Interviewer: The target is the antitoxin ParD1/3/4 from Gammaproteobacteria: MIDPALIEAHRRECEARDWLRKGYTTAVKVDELMARIAERRGYQAANELREEMRRQWARRREWMEADLP

The starting design is a 93-residue minibinder: MSPEELLRFLRRLARRELREMVEGRGPFRTLKSLMSHLRWIIREALPDSSEEEKEAMIRRIRREVRDVLREEARSGSGAASAAAAAALLRAAQ

Predicted complex (target, then binder):
């Protein structure tokens, strides 16, 4: 059985990647996104997403240049 | 884990995530990102299966995901939910 914690971690990575693919890759756009997320899900959720987006941006070679899956 | 057990798990997971998606919640904004997550789970759960077997399961779950969305678009819980389902299907074309 796959570790549920690993499944959840990958779920969070996918969310961050989705926003980055949509072009949320500049400080202005990310700040606007964080305000929307904070309004809907709270500041803690927005901060967690921002940090995950930062991590996924650093690792973008692993996932961003994949051919259309 | 057997391929059959995995498929049942993926069906439950996918239905939960698709509900979130049509209601504008959760992490997945596109079918592509959801399918990427499900593909990852298949590869982690069946490391010793052939690429052909894993790909067949991926195709099967993709078809089932699309079927769930078609049902939601036709008879969803509300006009916004049905419109969201239809949009997800259209974008995946």
């Amino acid at each position: 059985m796959i570790d549920p914690a690993l499944i959840e971690a990958h779920r969070r990575e996918c969310e961050a990647r989705d926003w980055l693919r949509k072009g949320y890759t500049t400080a202005v756009k990310v700040d606007e996104l964080m305000a929307r997320i904070a309004e809907r899900r709270g500041y803690q959720a927005a901060n967690e997403l921002r940090e995950e987006m930062r991590r996924q941006w650093a690792r973008r070679r692993e996932w961003m240049e994949a051919d259309l899956p | 884990m057997s391929p059959e057990e995995l498929l049942r798990f993926l069906r439950r997971l996918a239905r939960r995530e698709l509900r979130e998606m049509v209601e504008g919640r959760g992490p997945f904004r596109t079918l592509k990102s959801l399918m990427s997550h499900l593909r990852w789970i298949i590869r982690e759960a069946l490391p010793d299966s052939s690429e052909e077997e894993k790909e067949a399961m991926i195709r099967r779950i993709r078809r089932e995901v699309r079927d769930v969305l078609r049902e939601e678009a036709r008879s969803g819980s509300g006009a916004a939910s049905a419109a969201a389902a239809a949009a997800l299907l259209r974008a995946a074309q």

Where do they meet?

Designer: Mostly along a target helix. The binder's second helix lays His37, Trp40 and Ile41 against the area around target Ile7 and His10. Binder Glu17, in the first helix, forms a salt bridge with target Arg11, and the loop between those helices reaches target Glu15, Asp18 and Trp19. All structures and binding effects here are computed, not measured in a laboratory.

Interviewer: The first round is W40N, in the binder's second helix. What happens?

Designer: Predicted binding is far weaker. Binder Trp40 covers target Leu6, Ile7 and His10, and with asparagine there is no reliable bound arrangement. A small polar amide probably cannot replace a broad ring on this largely hydrophobic patch.

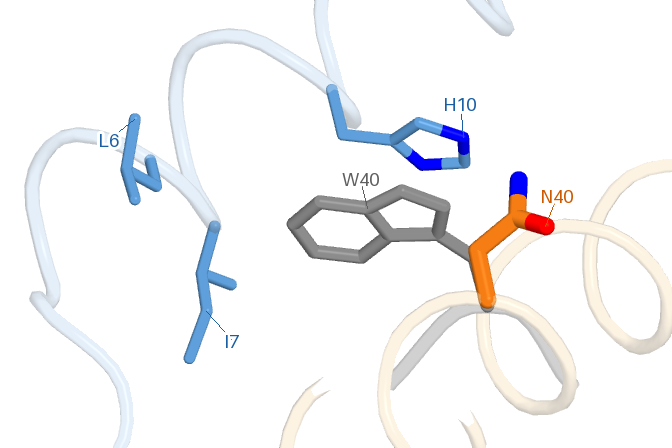
W40N is overlaid on the earlier pose, with the old side chain gray, the new one orange and target Leu6, Ile7 and His10 blue. Each close-up shows one of several predicted models, with close polar atoms joined by dashes; the discussion ignores those that don't recur across predictions.

Interviewer: What about E17R+S36T, in the first and second helices?

Designer: The pair is expected to reduce affinity sharply. Binder Glu17 pairs with target Arg11, whereas binder Ser36 only grazes target His10. The variant cannot be placed with confidence. Turning an attraction into a meeting of positive charges is the likelier cause, though neither edit is tested alone.

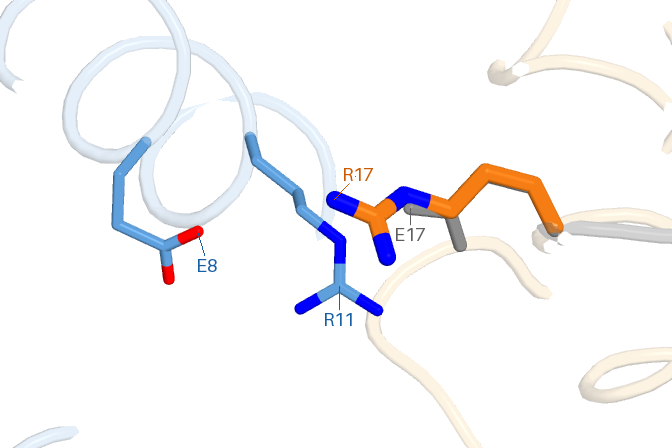
E17R is overlaid on the earlier pose beside target Glu8 and Arg11.

Interviewer: And F28H+R29E, in the loop?

Designer: Predicted binding is much weaker. Binder Phe28 rests on target Arg11 and Cys14, while binder Arg29 lies against target Trp19 and Lys22 and has a backbone hydrogen bond to Asp18. No dependable pose remains. A less hydrophobic ring could be responsible, as could a new negative charge near target Asp18.

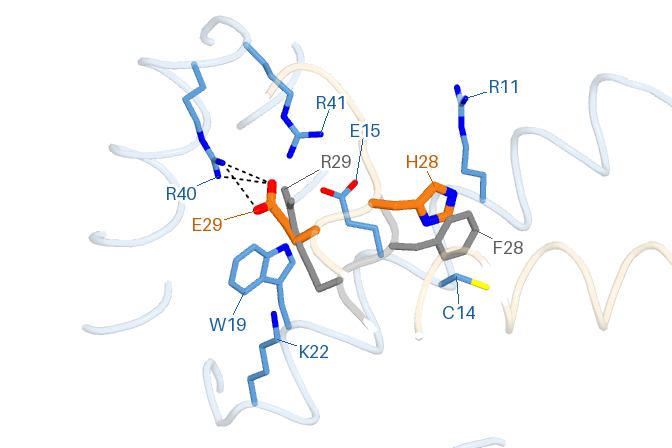
F28H+R29E is shown with target residues including Arg11, Cys14, Trp19 and Lys22.

Interviewer: How does P27A, in the same loop, fare?

Designer: It is expected to enhance affinity, and this becomes the current lead. Alanine touches target Arg11 and Glu15 just as proline does, but elsewhere binder Glu20 gains a salt bridge to target Arg11. Removing proline's backbone constraint may let the loop and neighbouring helix settle differently.

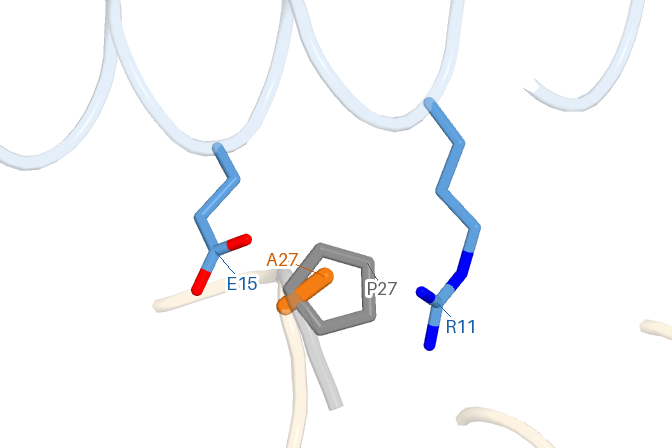
P27A is shown with target Arg11 and Glu15.

Interviewer: With that alanine in place, what does S33L+H37V do in the second helix?

Designer: It makes predicted binding far weaker. In the current lead, binder Ser33 hydrogen-bonds to target Asp18, and binder His37 nestles among target Ile7, His10 and Arg11, hydrogen-bonding to His10. Neither new side chain can make such bonds, which may be why the docking becomes uncertain.

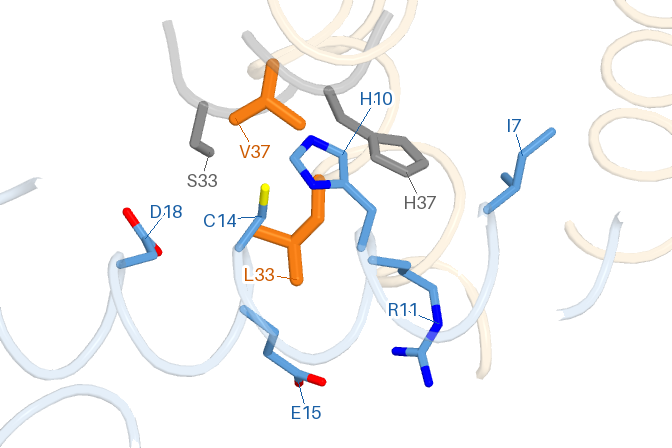
S33L+H37V appears with target residues including Ile7, His10, Arg11 and Asp18.

Interviewer: What comes of E20S+H37M, in the first and second helices?

Designer: Those edits are expected to reduce affinity greatly. They remove both the binder acid newly paired with target Arg11 and the binder ring bonded to target His10, and no clear pose emerges. Methionine offers bulk without histidine's polar nitrogens, but the two losses cannot be separated here.

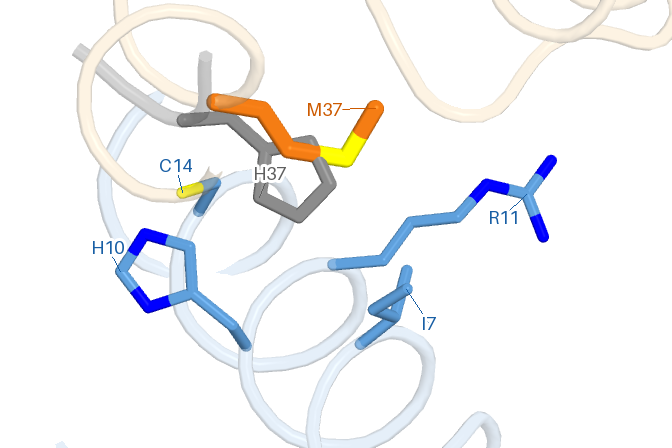
H37M is shown with target Ile7, His10, Arg11 and Cys14.

Interviewer: And M1W+E17T, at the binder's N-terminus and in its first helix?

Designer: Predicted binding is much weaker. The tryptophan lies against target Met1 and Ile2, where the original methionine only brushes target Met1. However, binder Thr17 has no lasting contact, and the salt bridges from binder positions 17 and 20 to target Arg11 both vanish. Extra packing at the terminus apparently cannot make up for that.

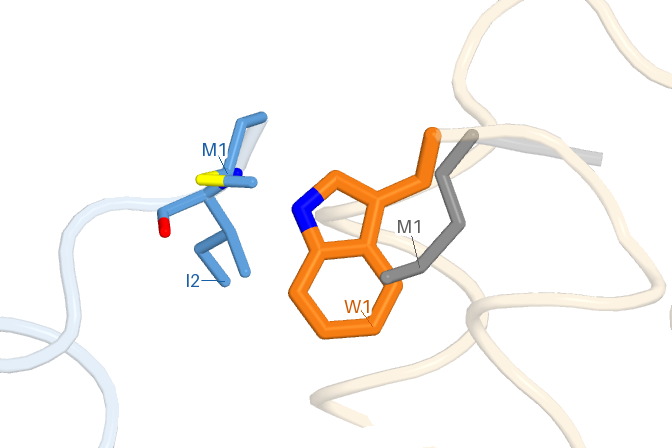
M1W is shown beside target Met1 and Ile2.

Interviewer: What about R29K+E44Q, in the loop and second helix?

Designer: Predicted binding is about the same, so the current lead stays. Binder Lys29 still touches target Trp19 and Lys22, though it loses arginine's contact with Asp18, backbone hydrogen bond included. Binder Gln44 meets target Ile2 as glutamate does. Neither that bond nor the charge at position 44 seems essential.

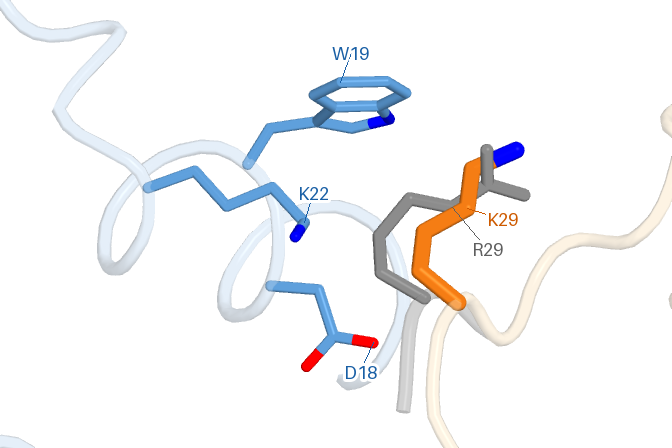
R29K appears with target Asp18, Trp19 and Lys22.

Interviewer: How does R29H+S33V, also in the loop and second helix, compare?

Designer: Predicted binding is stronger, and both edits join the current lead. Binder His29 keeps only the contact with target Trp19. Binder Val33 trades serine's hydrogen bond to target Asp18 for packing against Cys14 and Asp18, while binder Ala27 loses touch with target Arg11. Valine may suit the surface by the fairly nonpolar cysteine, but the credit belongs to the pair.

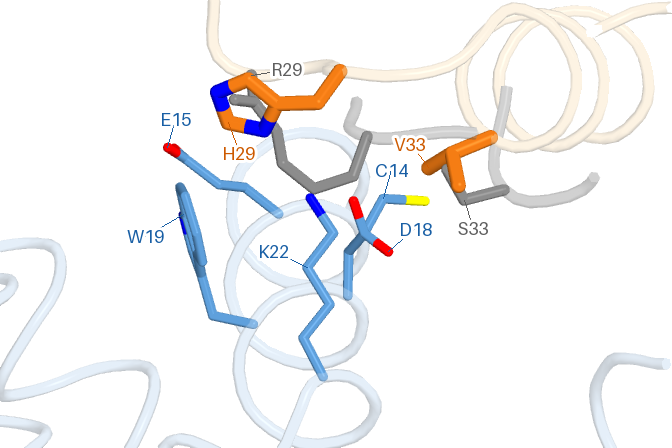
R29H+S33V is shown with target Cys14, Glu15, Asp18, Trp19 and Lys22.

Interviewer: What happens with G24Q+H37R, in the loop and second helix?

Designer: This round is expected to reduce affinity substantially. Binder Gly24 only skims target Arg40, whereas binder His37 is closely fitted to target Ile7, His10 and Arg11. The variant has no trustworthy pose. A long, positive arginine may fit poorly beside target Arg11, though replacing glycine could also strain the loop.

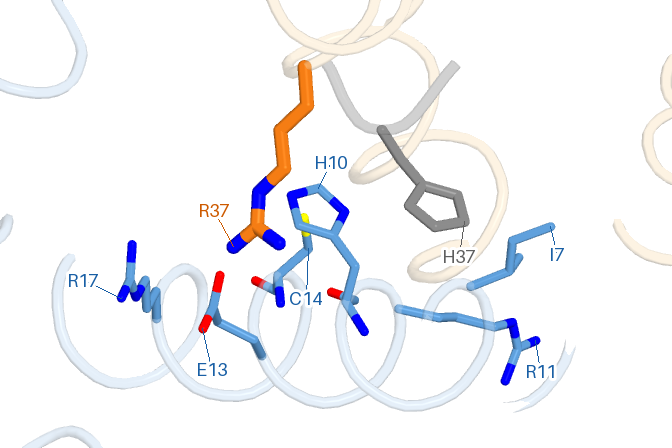
H37R is overlaid on the earlier pose near target Ile7, His10, Arg11 and Cys14.

Interviewer: And S36Q alone, in the second helix?

Designer: Expected affinity is essentially unchanged, and the edit is not kept. Like serine, glutamine hardly reaches target His10, so the extra length seems to add little.

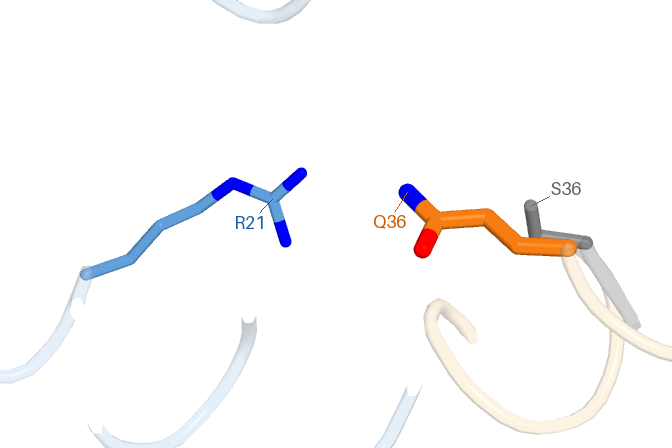
S36Q is shown with target Arg21.

Interviewer: What does E17D+H29Q do in the first helix and loop?

Designer: It is expected to enhance affinity, and both edits carry forward. Binder Asp17 keeps the salt bridge to target Arg11 without glutamate's additional packing, and binder Gln29 takes over histidine's contact with target Trp19. The contacts do not explain the gain, but they suggest that a shorter acid suffices at position 17.

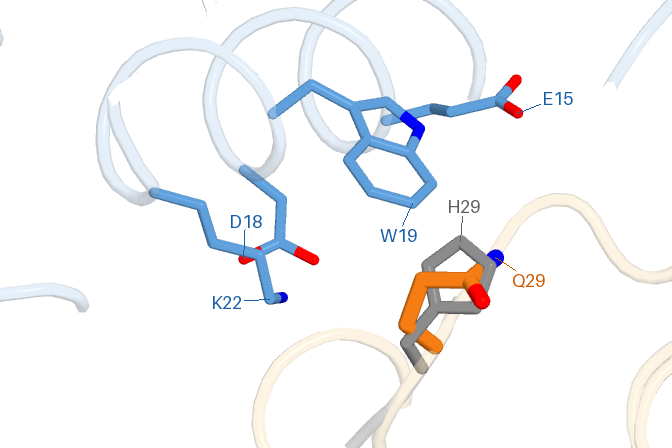
H29Q appears with target Glu15, Asp18, Trp19 and Lys22.

Interviewer: How about R16Q, in the first helix?

Designer: Predicted binding holds about level, so the current lead stands. Binder Arg16 sits near the similarly charged target Arg11, while glutamine makes no persistent contact. Any repulsion there is probably minor, perhaps because the binder's nearby acids offset it.

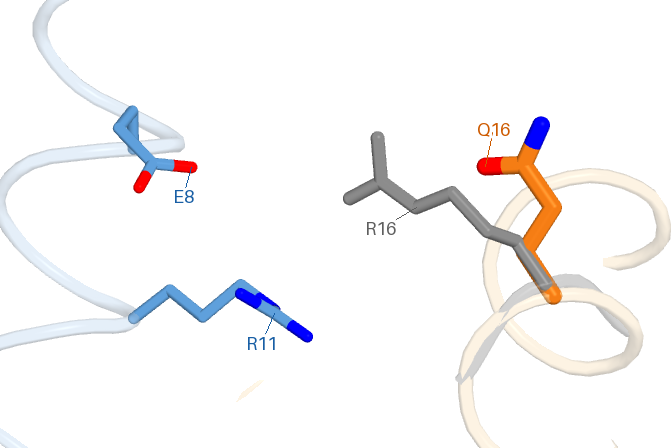
R16Q is shown with target Glu8 and Arg11.

Interviewer: And Q29I, in the loop?

Designer: Predicted binding is far weaker. Isoleucine keeps the contact with target Trp19 and even adds Lys22, so lost contacts are not the explanation. Arginine and lysine reach those residues too and are tolerated. Perhaps a purely hydrophobic side chain that branches near the backbone suits this loop poorly.

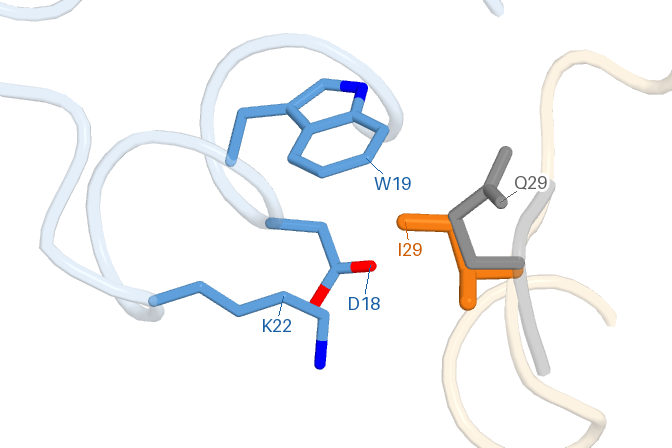
Q29I is shown with target Asp18, Trp19 and Lys22.

Interviewer: What comes of A27W+W40T, in the loop and second helix?

Designer: Together they are expected to reduce affinity sharply. Binder Ala27 sits against target Glu15, and binder Trp40 spans target Leu6, Ile7 and His10. With both replaced, the binder's placement is unreliable. That echoes W40N, although a bulky ring at position 27 may do harm of its own.

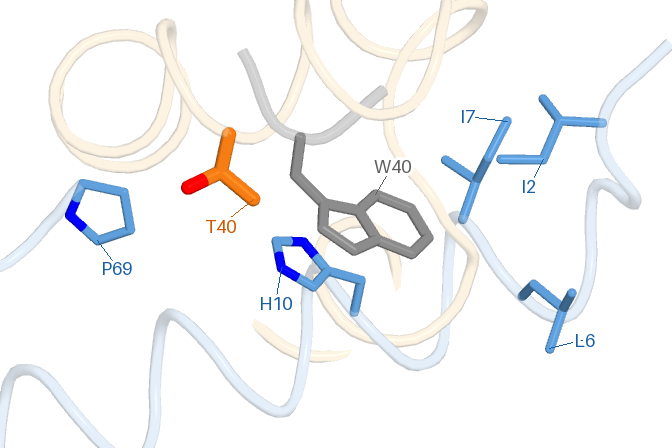
W40T is overlaid on the earlier pose near target Ile2, Leu6, Ile7, His10 and Pro69.

Interviewer: And V33F+H37V, both in the second helix?

Designer: Predicted binding is much weaker. Binder Val33 fits against target Cys14 and Asp18, and binder His37 supplies packing and the hydrogen bond to target His10. The variant finds no convincing bound arrangement. Phenylalanine may be too large for its spot, and valine cannot make histidine's bond. Every round that replaces His37 fares badly, though always alongside a second edit.

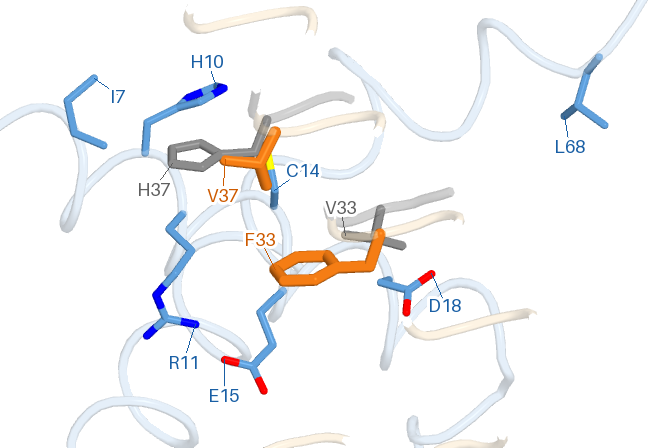
V33F+H37V is shown with target residues including Ile7, His10, Arg11, Cys14 and Asp18.

Interviewer: How does E20Y+S36Y, in the first and second helices, fare?

Designer: There is little change in predicted binding, and neither edit is kept. Binder Tyr20 gives up the salt bridge to target Arg11. Binder Tyr36 lies against target His10, Leu68 and Pro69, which serine only brushes, and also reaches Cys14. A gain may cancel a loss, or both may matter little.

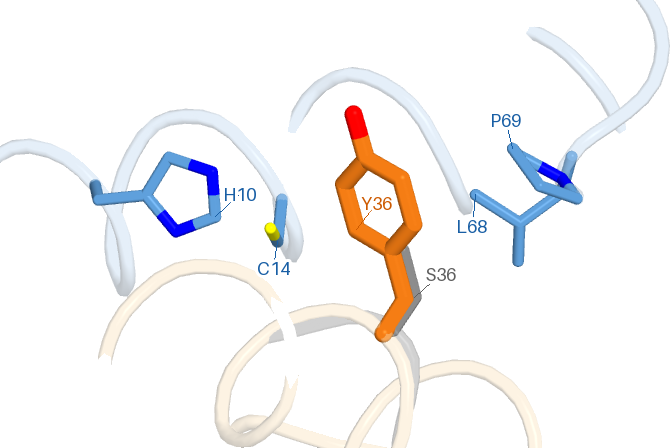
S36Y is shown with target His10, Cys14, Leu68 and Pro69.

Interviewer: What about A27P+L88A, in the loop and fourth helix?

Designer: That pair is expected to reduce affinity. Binder Pro27 touches target Arg11 as well as Glu15, while binder Ile41 shifts from target Ile7 to Ile2. Neither leucine nor alanine at binder position 88 makes lasting contact with the target. Since P27A helps on its own, the restored proline is the likelier cause, though L88A could affect the binder's fold.

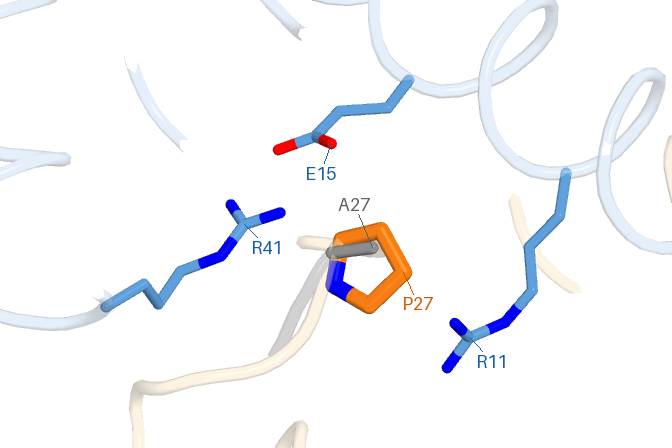
A27P appears with target Arg11, Glu15 and Arg41.

Interviewer: Which design comes out best overall?

Designer: The current lead, with E17D+P27A+R29Q+S33V relative to the start. Its predicted binding is far stronger than the starting design's, and its interface is modelled with confidence. Its sequence is: MSPEELLRFLRRLARRDLREMVEGRGAFQTLKVLMSHLRWIIREALPDSSEEEKEAMIRRIRREVRDVLREEARSGSGAASAAAAAALLRAAQ

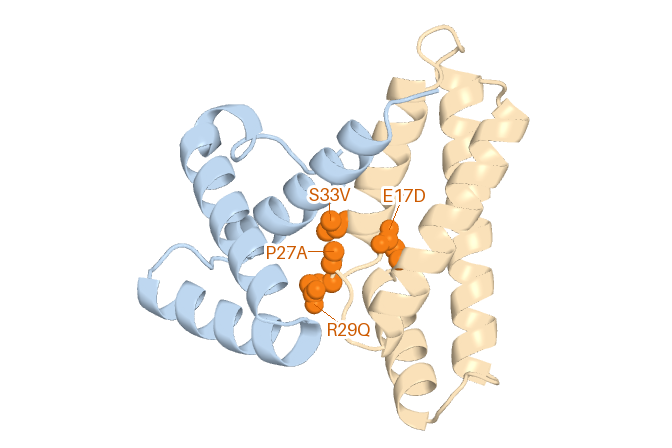
The whole final complex has the target pale blue and the binder pale orange, with the side chains of E17D+P27A+R29Q+S33V as orange spheres.

Interviewer: So what does this target want from a binder?

Designer: The predictions favor a broad aromatic ring at binder position 40, over target Leu6, Ile7 and His10, and a histidine at 37 that both packs and hydrogen-bonds to target His10. They also favor an acid at binder position 17 facing target Arg11, with binder Glu20 as a seemingly less essential partner. In the binder's loop, they point to alanine at 27, a retained phenylalanine at 28 and a neutral polar residue such as glutamine at 29, beside target Trp19. A compact valine at binder position 33 appears to suit target Cys14 and Asp18. Several of these preferences rest on paired edits.

The predictions argue against small polar residues at binder position 40, replacing His37, losing the acid at 17, proline at 27 and isoleucine at 29. Binder positions 16, 36 and 44 look more forgiving.